Mutating a nanobody against a Diptera coiled-coil-helix protein

The starting design is a 125-residue nanobody that lies across helices of coiled-coil-helix-coiled-coil-helix domain-containing protein 7 from Diptera. All structures and outcomes here are computed predictions, untested by experiment.

Target: MPRNPDAEKDNPCLKEQELSYKCLNKNNFNREACEVYFANYKNCKDFWHKIRSDRRSKGIAPYLPPVEEREAIKAEYMKSKPKQ

Starting design: DVQLVESGGGLVQAGGSLRLSCAASGFTIGNYAMYWGRQAPGKGREWVSGITYYGGFTAYASSVKGRFTISRDNAKNTLYLQMNNLKPEDTALYYCAKEYYTYEDTDYISGPIYWGQGTQVTVSS

The predicted pose of the binder on its target:
């Protein structure tokens, strides 16, 4: 089936979700590597939930940013994060 | 073009420490899950450690957990592996990798698609 173009509109973590599924479906399953994908998906959802909530509190519609704005928003937060 | 250049390997006594670096170019590491792998002579590639791009979650193979620490500096586009309490079994060519499975790849049987040439770590007894 072709990829549903509306899925990206509604799910800013579609890539991260699909990577988690791909790891689960691997014939030679590596559980520790998959934990990275599961955590990345969860953290992605938490990040975009926060963005949506902040925009709602400020009355900035649409509360989930349009697809074309998401890479810039993500890049700004990633640039300002502390080193690990 | 995507390029990963590992450094920091060498000869070290058992119980010693090394810090590996992986300088990335052609992409921004902050946008990808990043990984370290290793390959001992005559053996297959082994996943060692990974780190998320959303947040700072890290994971390790059981053989290195508690001894190795993965980290990255997105401003320097560089990934690190701090290796402590090294054992002869850790002797291998160490390489970093961009994503263990890519979003575009439908076949997950193989390991990472992009990896560097590696840096040799040799641990003497």
């Amino acid at each position: 089936m072709p990829r549903n173009p509306d899925a990206e509109k509604d799910n800013p973590c579609l890539k991260e979700q699909e990577l988690s599924y791909k790891c689960l479906n691997k014939n030679n399953f590596n559980r520790e590597a998959c934990e990275v994908y599961f955590a990345n998906y969860k953290n992605c959802k938490d990040f975009w939930h926060k963005i949506r909530s902040d925009r709602r509190s400020k009355g900035i519609a649409p509360y989930l940013p349009p697809v074309e704005e998401r890479e810039a928003i993500k890049a700004e937060y990633m640039k300002s994060k502390p080193k690990q | 073009d995507v390029q990963l250049v590992e450094s920091g390997g060498g000869l070290v006594q058992a119980g010693g420490s090394l810090r590996l670096s992986c300088a990335a170019s052609g992409f921004t590491i902050g946008n990808y899950a990043m990984y370290w792998g290793r390959q001992a002579p005559g053996k297959g590639r082994e996943w060692v450690s990974g780190i998320t791009y959303y947040g700072g979650f890290t994971a390790y193979a059981s053989s290195v957990k508690g001894r190795f620490t993965i980290s990255r500096d997105n401003a320097k586009n560089t990934l690190y592996l701090q290796m402590n309490n090294l054992k002869p079994e850790d002797t291998a060519l160490y390489y970093c990798a961009k994503e263990y499975y890519t979003y575009e790849d439908t076949d997950y049987i193989s390991g990472p698609i992009y990896w560097g040439q590696g840096t040799q770590v040799t641990v003497s007894s």

Numbering is sequential along each chain, not by an antibody scheme. Of the binding loops CDR1, CDR2 and CDR3, the second makes the broadest contact. Its Tyr53 and Tyr54 meet target Glu16 and Asn40, and its Phe57 rests against target Val36 and Ala39. CDR1 touches target Tyr37, as does CDR3, which extends to target Lys15 and Lys22. Each new design is made from the running best, initially this one.

Design 1. Binder Thr52 contacts target Val36, Ala39 and Asn40, while binder Tyr100 makes a backbone hydrogen bond to target Tyr37. Consider T52S with Y100M, a pair predicted to improve binding greatly. Ser52 keeps only the Asn40 contact, and Met100 retains the bond while lying against target Ala33 and Tyr37. Either reduced crowding or added nonpolar contact could be responsible. Both mutations are carried forward.

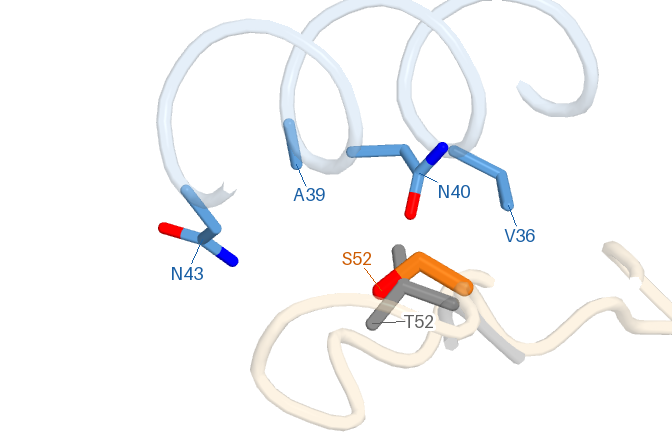
T52S, with the old side chain gray, the new one orange, and target Val36, Ala39, Asn40 and Asn43 blue. The close-ups each come from a single predicted structure, whose polar contacts are dashed; the description keeps to bonds found in a majority of the models.

Design 2. Y54H and F57Y alter two rings. Binder Tyr54 sits in a pocket that includes target Cys44, Phe47 and Met78, and hydrogen-bonds to target Trp48. Binder Phe57 covers target Glu35, Val36 and Ala39. Following these mutations, predicted binding is far worse than for the running best. No reliable pose emerges, but the smaller, more polar histidine may fill the pocket poorly.

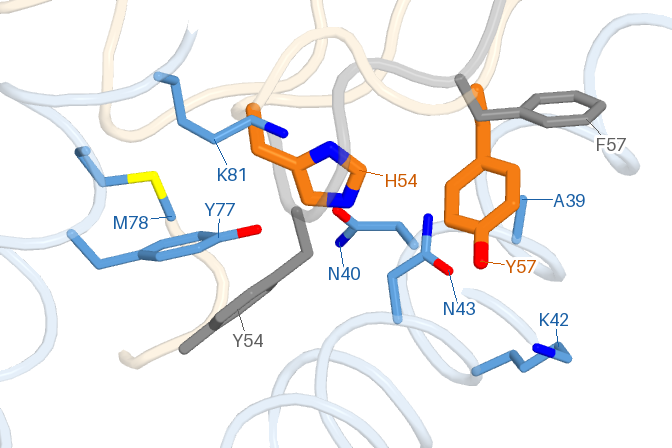
Y54H and F57Y overlaid on the earlier pose, near target Ala39, Asn40 and Met78.

Design 3. G55L enlarges a glycine that grazes target Asn43 and Tyr77, and Y103W replaces a tyrosine now touching target Arg3, Lys15 and Glu18. The pair is predicted to render the binder far less potent. The complex cannot be modelled confidently, and added bulk at either site might be the cause.

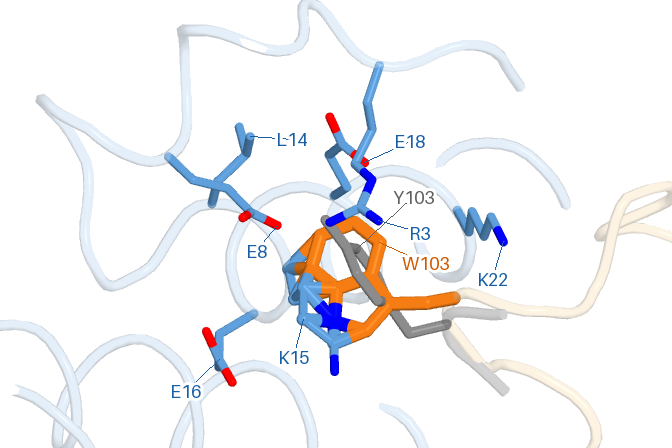
Y103W with target Arg3, Lys15 and Glu18.

Design 4. Binder Tyr53 hydrogen-bonds to target Glu16 and Asn40, while binder Ala59 only skims target Glu32, Glu35 and Val36. Consider Y53P with A59S, which is expected to worsen binding sharply. The pose is uncertain. Proline lacks an amide hydrogen and restricts the chain, so it may disturb the loop's backbone bonds to target Asn40.

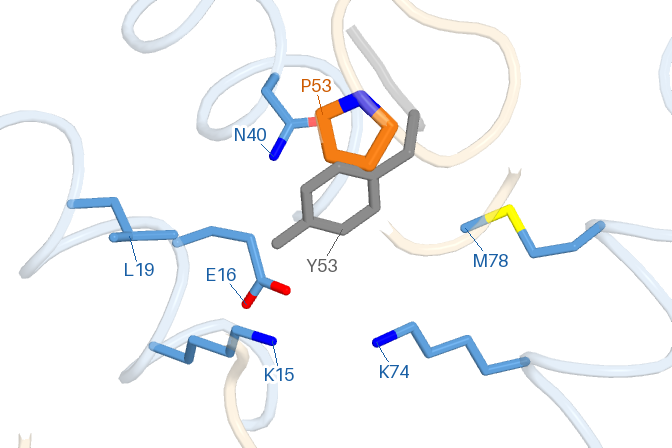
Y53P overlaid on the earlier pose, near target Glu16, Asn40 and Met78.

Design 5. A33I enlarges an alanine touching target Tyr37, and Y103F removes the hydroxyl from a tyrosine hydrogen-bonded to target Arg3. Following these mutations, the target is predicted to be bound better. Binder Ile33 spans target Val36, Tyr37 and Asn40, whereas Phe103 has no lasting contact here and binder Tyr101 leaves target Lys22. The isoleucine's wider packing is a plausible but unisolated cause. Both mutations are kept.

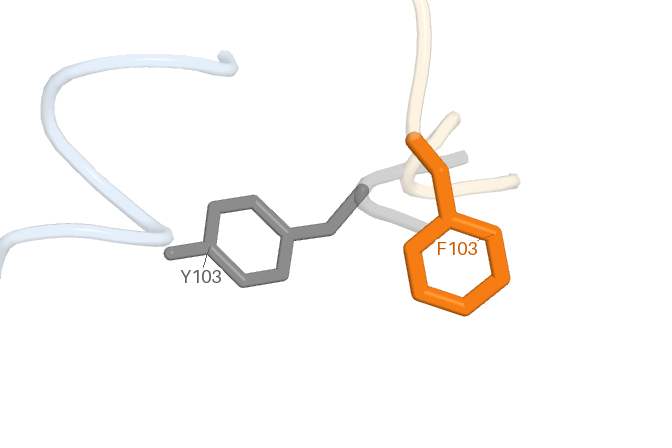
Y103F, with the old binder overlaid on the new pose and no target residue near enough to draw.

Design 6. N31S changes an asparagine that brushes target Lys15 and Met78, and Y54N replaces the ring in the pocket. Together they are expected to leave the binder much less potent. No dependable pose results, perhaps because a short amide cannot replace aromatic packing against target Phe47 and Met78.

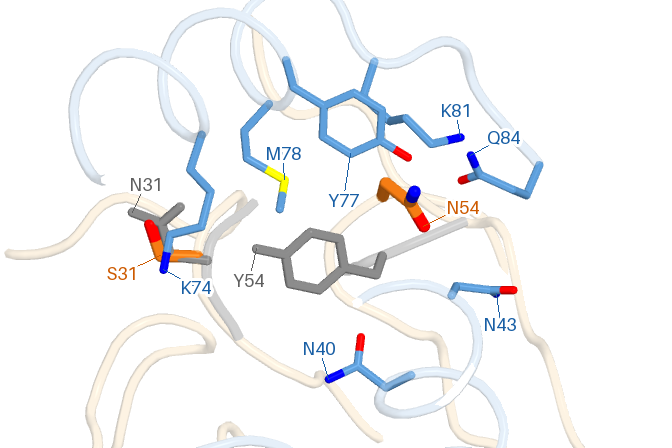
Y54N and N31S overlaid on the earlier pose, near target Asn40, Asn43 and Met78.

Design 7. Binder Tyr54 fills the pocket, while Gly56 scarcely reaches target Lys81. Consider Y54G with G56E, which greatly weakens predicted binding. The binder cannot be placed reliably. Glycine would presumably empty the pocket and loosen the loop.

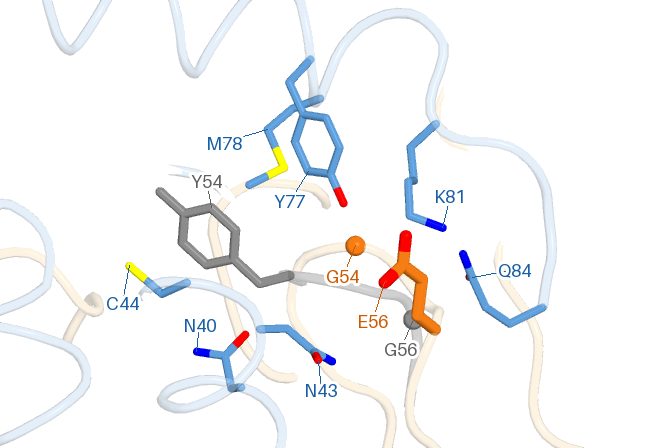
Y54G and G56E overlaid on the earlier pose, near target Asn43, Cys44 and Lys81.

Design 8. Y53W and Y54K replace both tyrosines that meet target Glu16 and Asn40. After this exchange, the target is expected to be bound far less well. There is no trustworthy pose, but burying a lysine's charge near target Lys74 is probably costly.

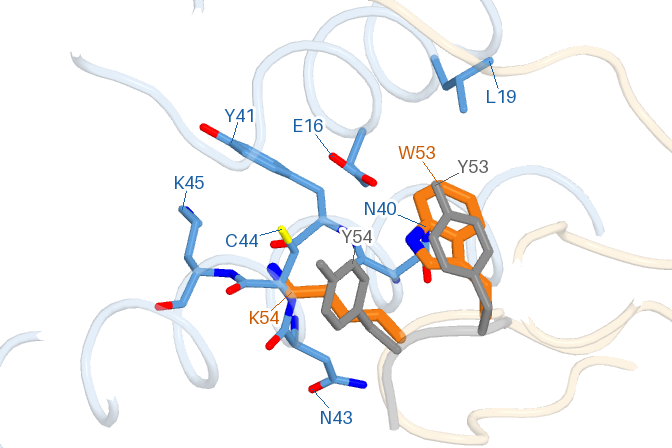
Y54K and Y53W overlaid on the earlier pose, near target Glu16, Asn40 and Cys44.

Design 9. I33V shortens the residue spanning target Val36, Tyr37 and Asn40, and Y54V shortens the pocket residue. The pair makes the binder far less potent in prediction. Val33 touches only target Tyr37. Val54 keeps the backbone bonds to target Asn40 and Asn43 but no longer reaches Glu16, Phe47, Trp48, Lys74 or Met78. This suggests that a nonpolar side chain also needs sufficient length here.

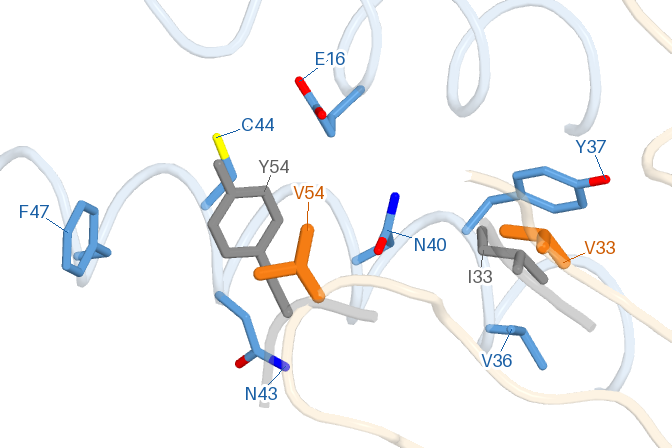
Y54V and I33V with target Val36, Tyr37, Asn40 and Phe47.

Design 10. Binder Tyr53 touches target Glu16, Asn40 and Met78, and binder Asp105 lightly contacts target Lys22. Consider Y53A with D105G, which leaves predicted binding about the same. Ala53 retains only the backbone bond to target Asn40, and Gly105 makes no stable contact. The ring at 53 may be dispensable, unless D105G offsets its loss. Neither mutation is kept.

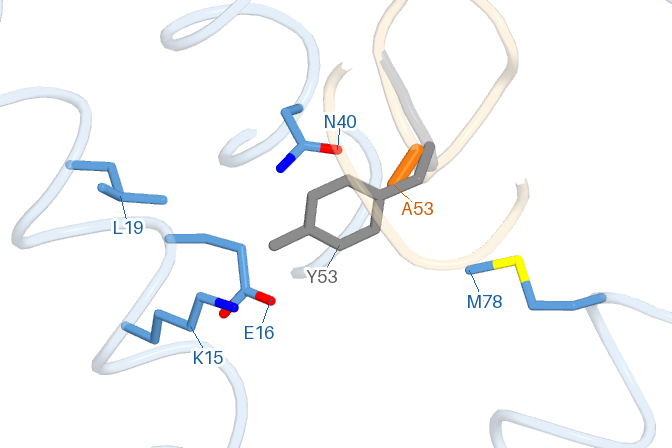
Y53A with target Glu16, Asn40 and Met78.

Design 11. Y54G removes the pocket ring, and T102S changes a threonine with no persistent target contact. Following these mutations, computed binding is far worse, with no convincing pose. Because T102S is conservative, the missing ring is the likelier cause.

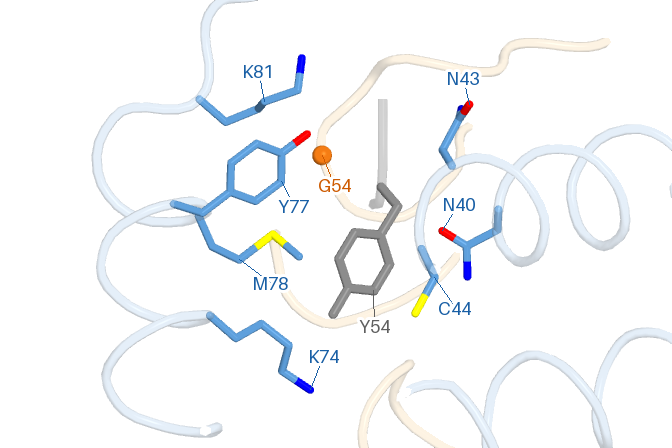
Y54G overlaid on the earlier pose, near target Asn40, Cys44 and Met78.

Design 12. I33N makes the residue against target Val36, Tyr37 and Asn40 polar, and Y53F takes the hydroxyl from the tyrosine bonded to target Glu16 and Asn40. They are predicted to render the binder much less potent. Asn33 loses target Tyr37, and Phe53 loses its side-chain hydrogen bonds. Design 10 tolerates losing those bonds, which points tentatively to I33N.

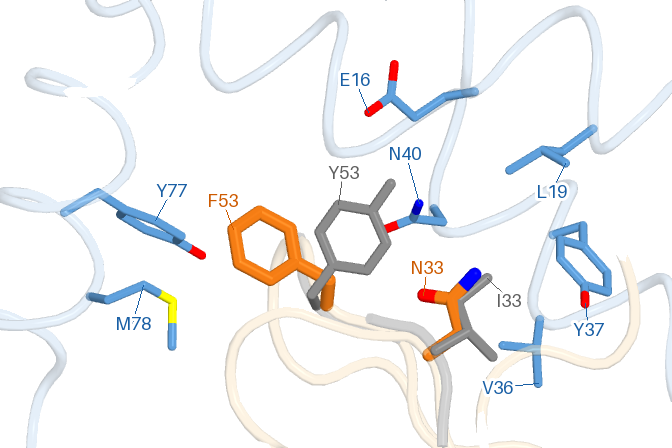
Y53F and I33N with target Glu16, Val36, Tyr37 and Asn40.

Design 13. Binder Tyr53 and Tyr54 both touch target Glu16, Asn40 and Met78. Consider Y53W with Y54S, which is expected to worsen binding greatly. No pose is well supported. Serine is probably too small for the pocket, and the tryptophan may add its own penalty.

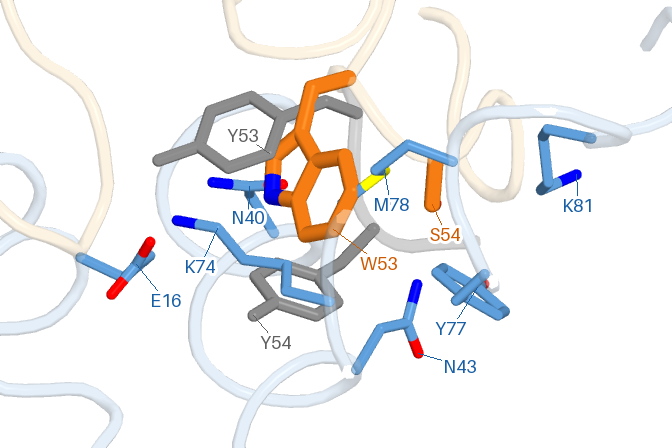
Y54S and Y53W overlaid on the earlier pose, near target Glu16, Asn40 and Met78.

Design 14. Y54F removes the hydroxyl bonded to target Trp48, and M100Y restores tyrosine where methionine no longer holds a steady contact. Following these mutations, the target is predicted to be bound better. Phe54 gives up the Trp48 bond, keeps the other pocket contacts and adds target Tyr77, while Tyr100 makes no lasting contact. In the binder framework, Arg72 gains a hydrogen bond to target Gln84, and Asn74 moves its bond from the backbone of target Met78 to that of Lys81. The pocket seems to need the ring more than the hydroxyl, although neither mutation is tested alone. Both are carried forward.

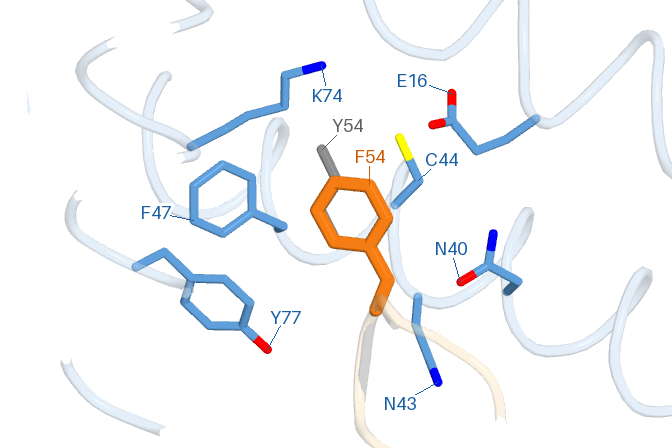
Y54F with target Asn40, Cys44, Phe47 and Tyr77.

Design 15. G50E and S52R put long, charged side chains where glycine grazes target Val36 and serine touches target Asn40. They are expected to make the binder far less potent. No reliable pose is found, possibly because there is little room beside this helix.

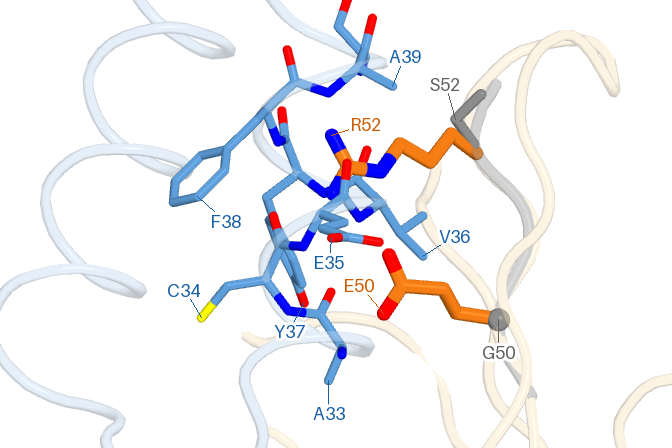
S52R and G50E overlaid on the earlier pose, near target Val36, Ala39 and Asn40.

Design 16. Binder Gly30 just reaches target Met78, and Tyr53 bonds to target Glu16 and Asn40. Consider G30S with Y53W, which sharply weakens predicted binding. Ser30 remains marginal. Trp53 gains target Leu19 but loses the side-chain bond to Asn40, while binder Phe54 loses target Met78 and binder Arg72 its bonds to target Gln84. The larger ring may shift its neighbours.

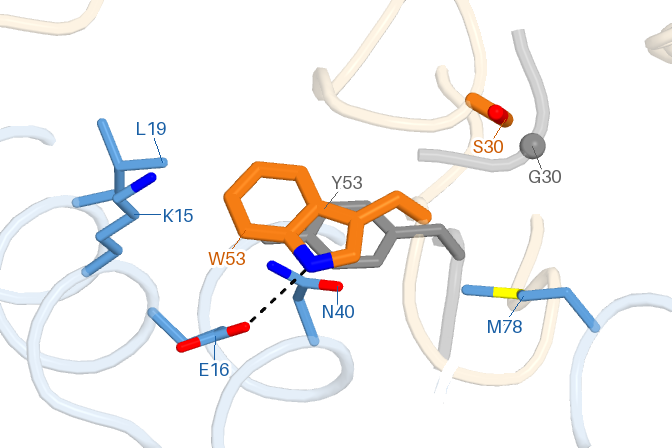
Y53W and G30S with target Glu16, Leu19, Asn40 and Met78.

Design 17. G30L and Y53A change the same two residues, beside target Met78 and Glu16. Following these mutations, predicted binding is worse. Leu30 rests on target Met78, Ala53 keeps only its backbone bond, and the framework loses contacts with target Gln84. Since design 10 tolerates Y53A, the leucine or the changed background may be responsible.

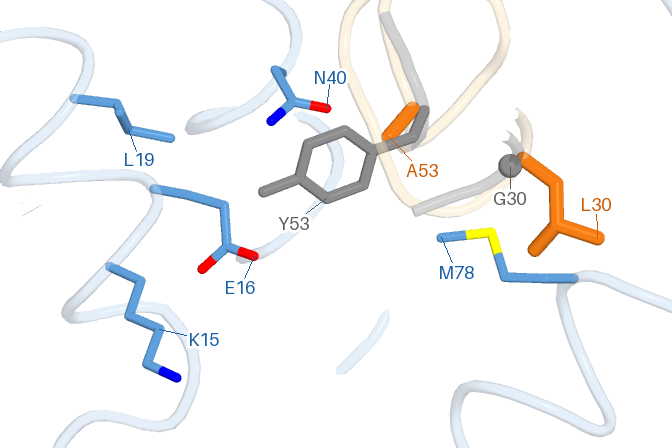
Y53A and G30L with target Glu16, Asn40 and Met78.

Design 18. F57Q replaces the ring over target Glu35, Val36 and Ala39, and A59V enlarges an alanine skimming target Glu32 and Val36. The pair is predicted to render the binder far less potent. Gln57 keeps target Ala39 and bonds to Asn43, while Val59 takes over target Glu35 and Val36. These contacts do not readily explain the loss, though a flat ring may cover the helix better.

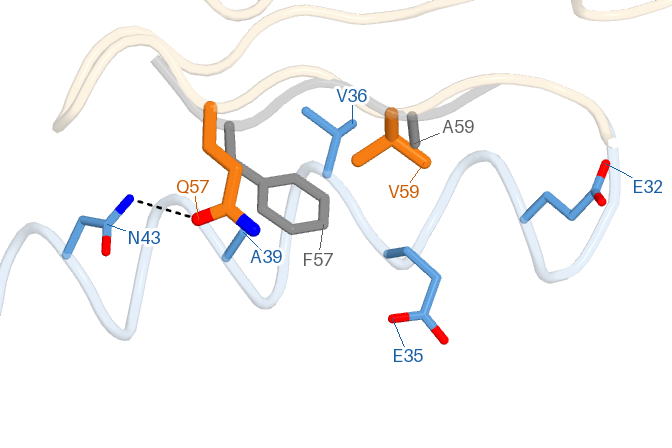
F57Q and A59V with target Glu35, Val36, Ala39 and Asn43.

Design 19. Binder Tyr53 bonds to target Glu16 and Asn40, and binder Tyr108 leans on target Lys22. Consider Y53W with Y108S, which is expected to worsen binding greatly. Trp53 still packs but forms no side-chain hydrogen bonds, and Ser108 has no stable contact. Binder Tyr101 gains contacts, apparently too little to offset these losses and others at target Lys83 and Gln84.

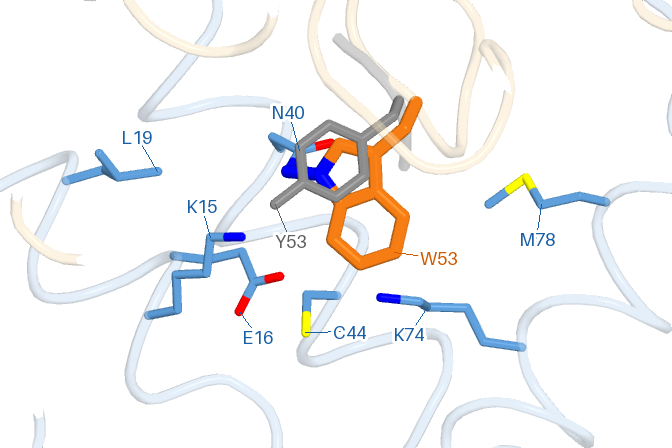
Y53W with target Glu16, Asn40 and Met78.

Design 14 is the overall best and is predicted to bind far better than the start. It carries A33I, T52S, Y54F and Y103F, with position 100 back at tyrosine.

Final design: DVQLVESGGGLVQAGGSLRLSCAASGFTIGNYIMYWGRQAPGKGREWVSGISYFGGFTAYASSVKGRFTISRDNAKNTLYLQMNNLKPEDTALYYCAKEYYTFEDTDYISGPIYWGQGTQVTVSS

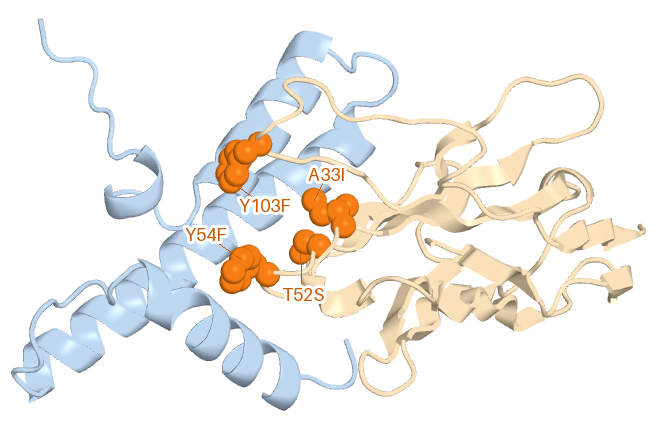
The final complex, with the target pale blue, the binder pale orange and side chains that differ from the start as orange spheres.

The predictions favor an interface centred on CDR2, with backbone hydrogen bonds to target Asn40 and Asn43. Binder position 54 needs phenylalanine or tyrosine to reach target Cys44, Phe47 and Met78. Around it, they favor isoleucine at 33 against target Val36 and Tyr37, a small residue at 52, tyrosine at 53 (although alanine is tolerated once), and phenylalanine at 57. At the edges of the final model, binder Tyr101, Phe103 and Tyr108 cover target Leu14, Lys15, Leu19 and Lys22, and framework residues 72 to 74 hold the target's tail.

Because the mutations come in pairs, these preferences are inferences. The predictions argue most consistently against small, polar or charged residues at binder position 54 and tryptophan at 53. More tentatively, they disfavor proline at 53, a polar residue at 33, loss of the ring at 57 or 108, and bulky replacements at 50, 52 and 55.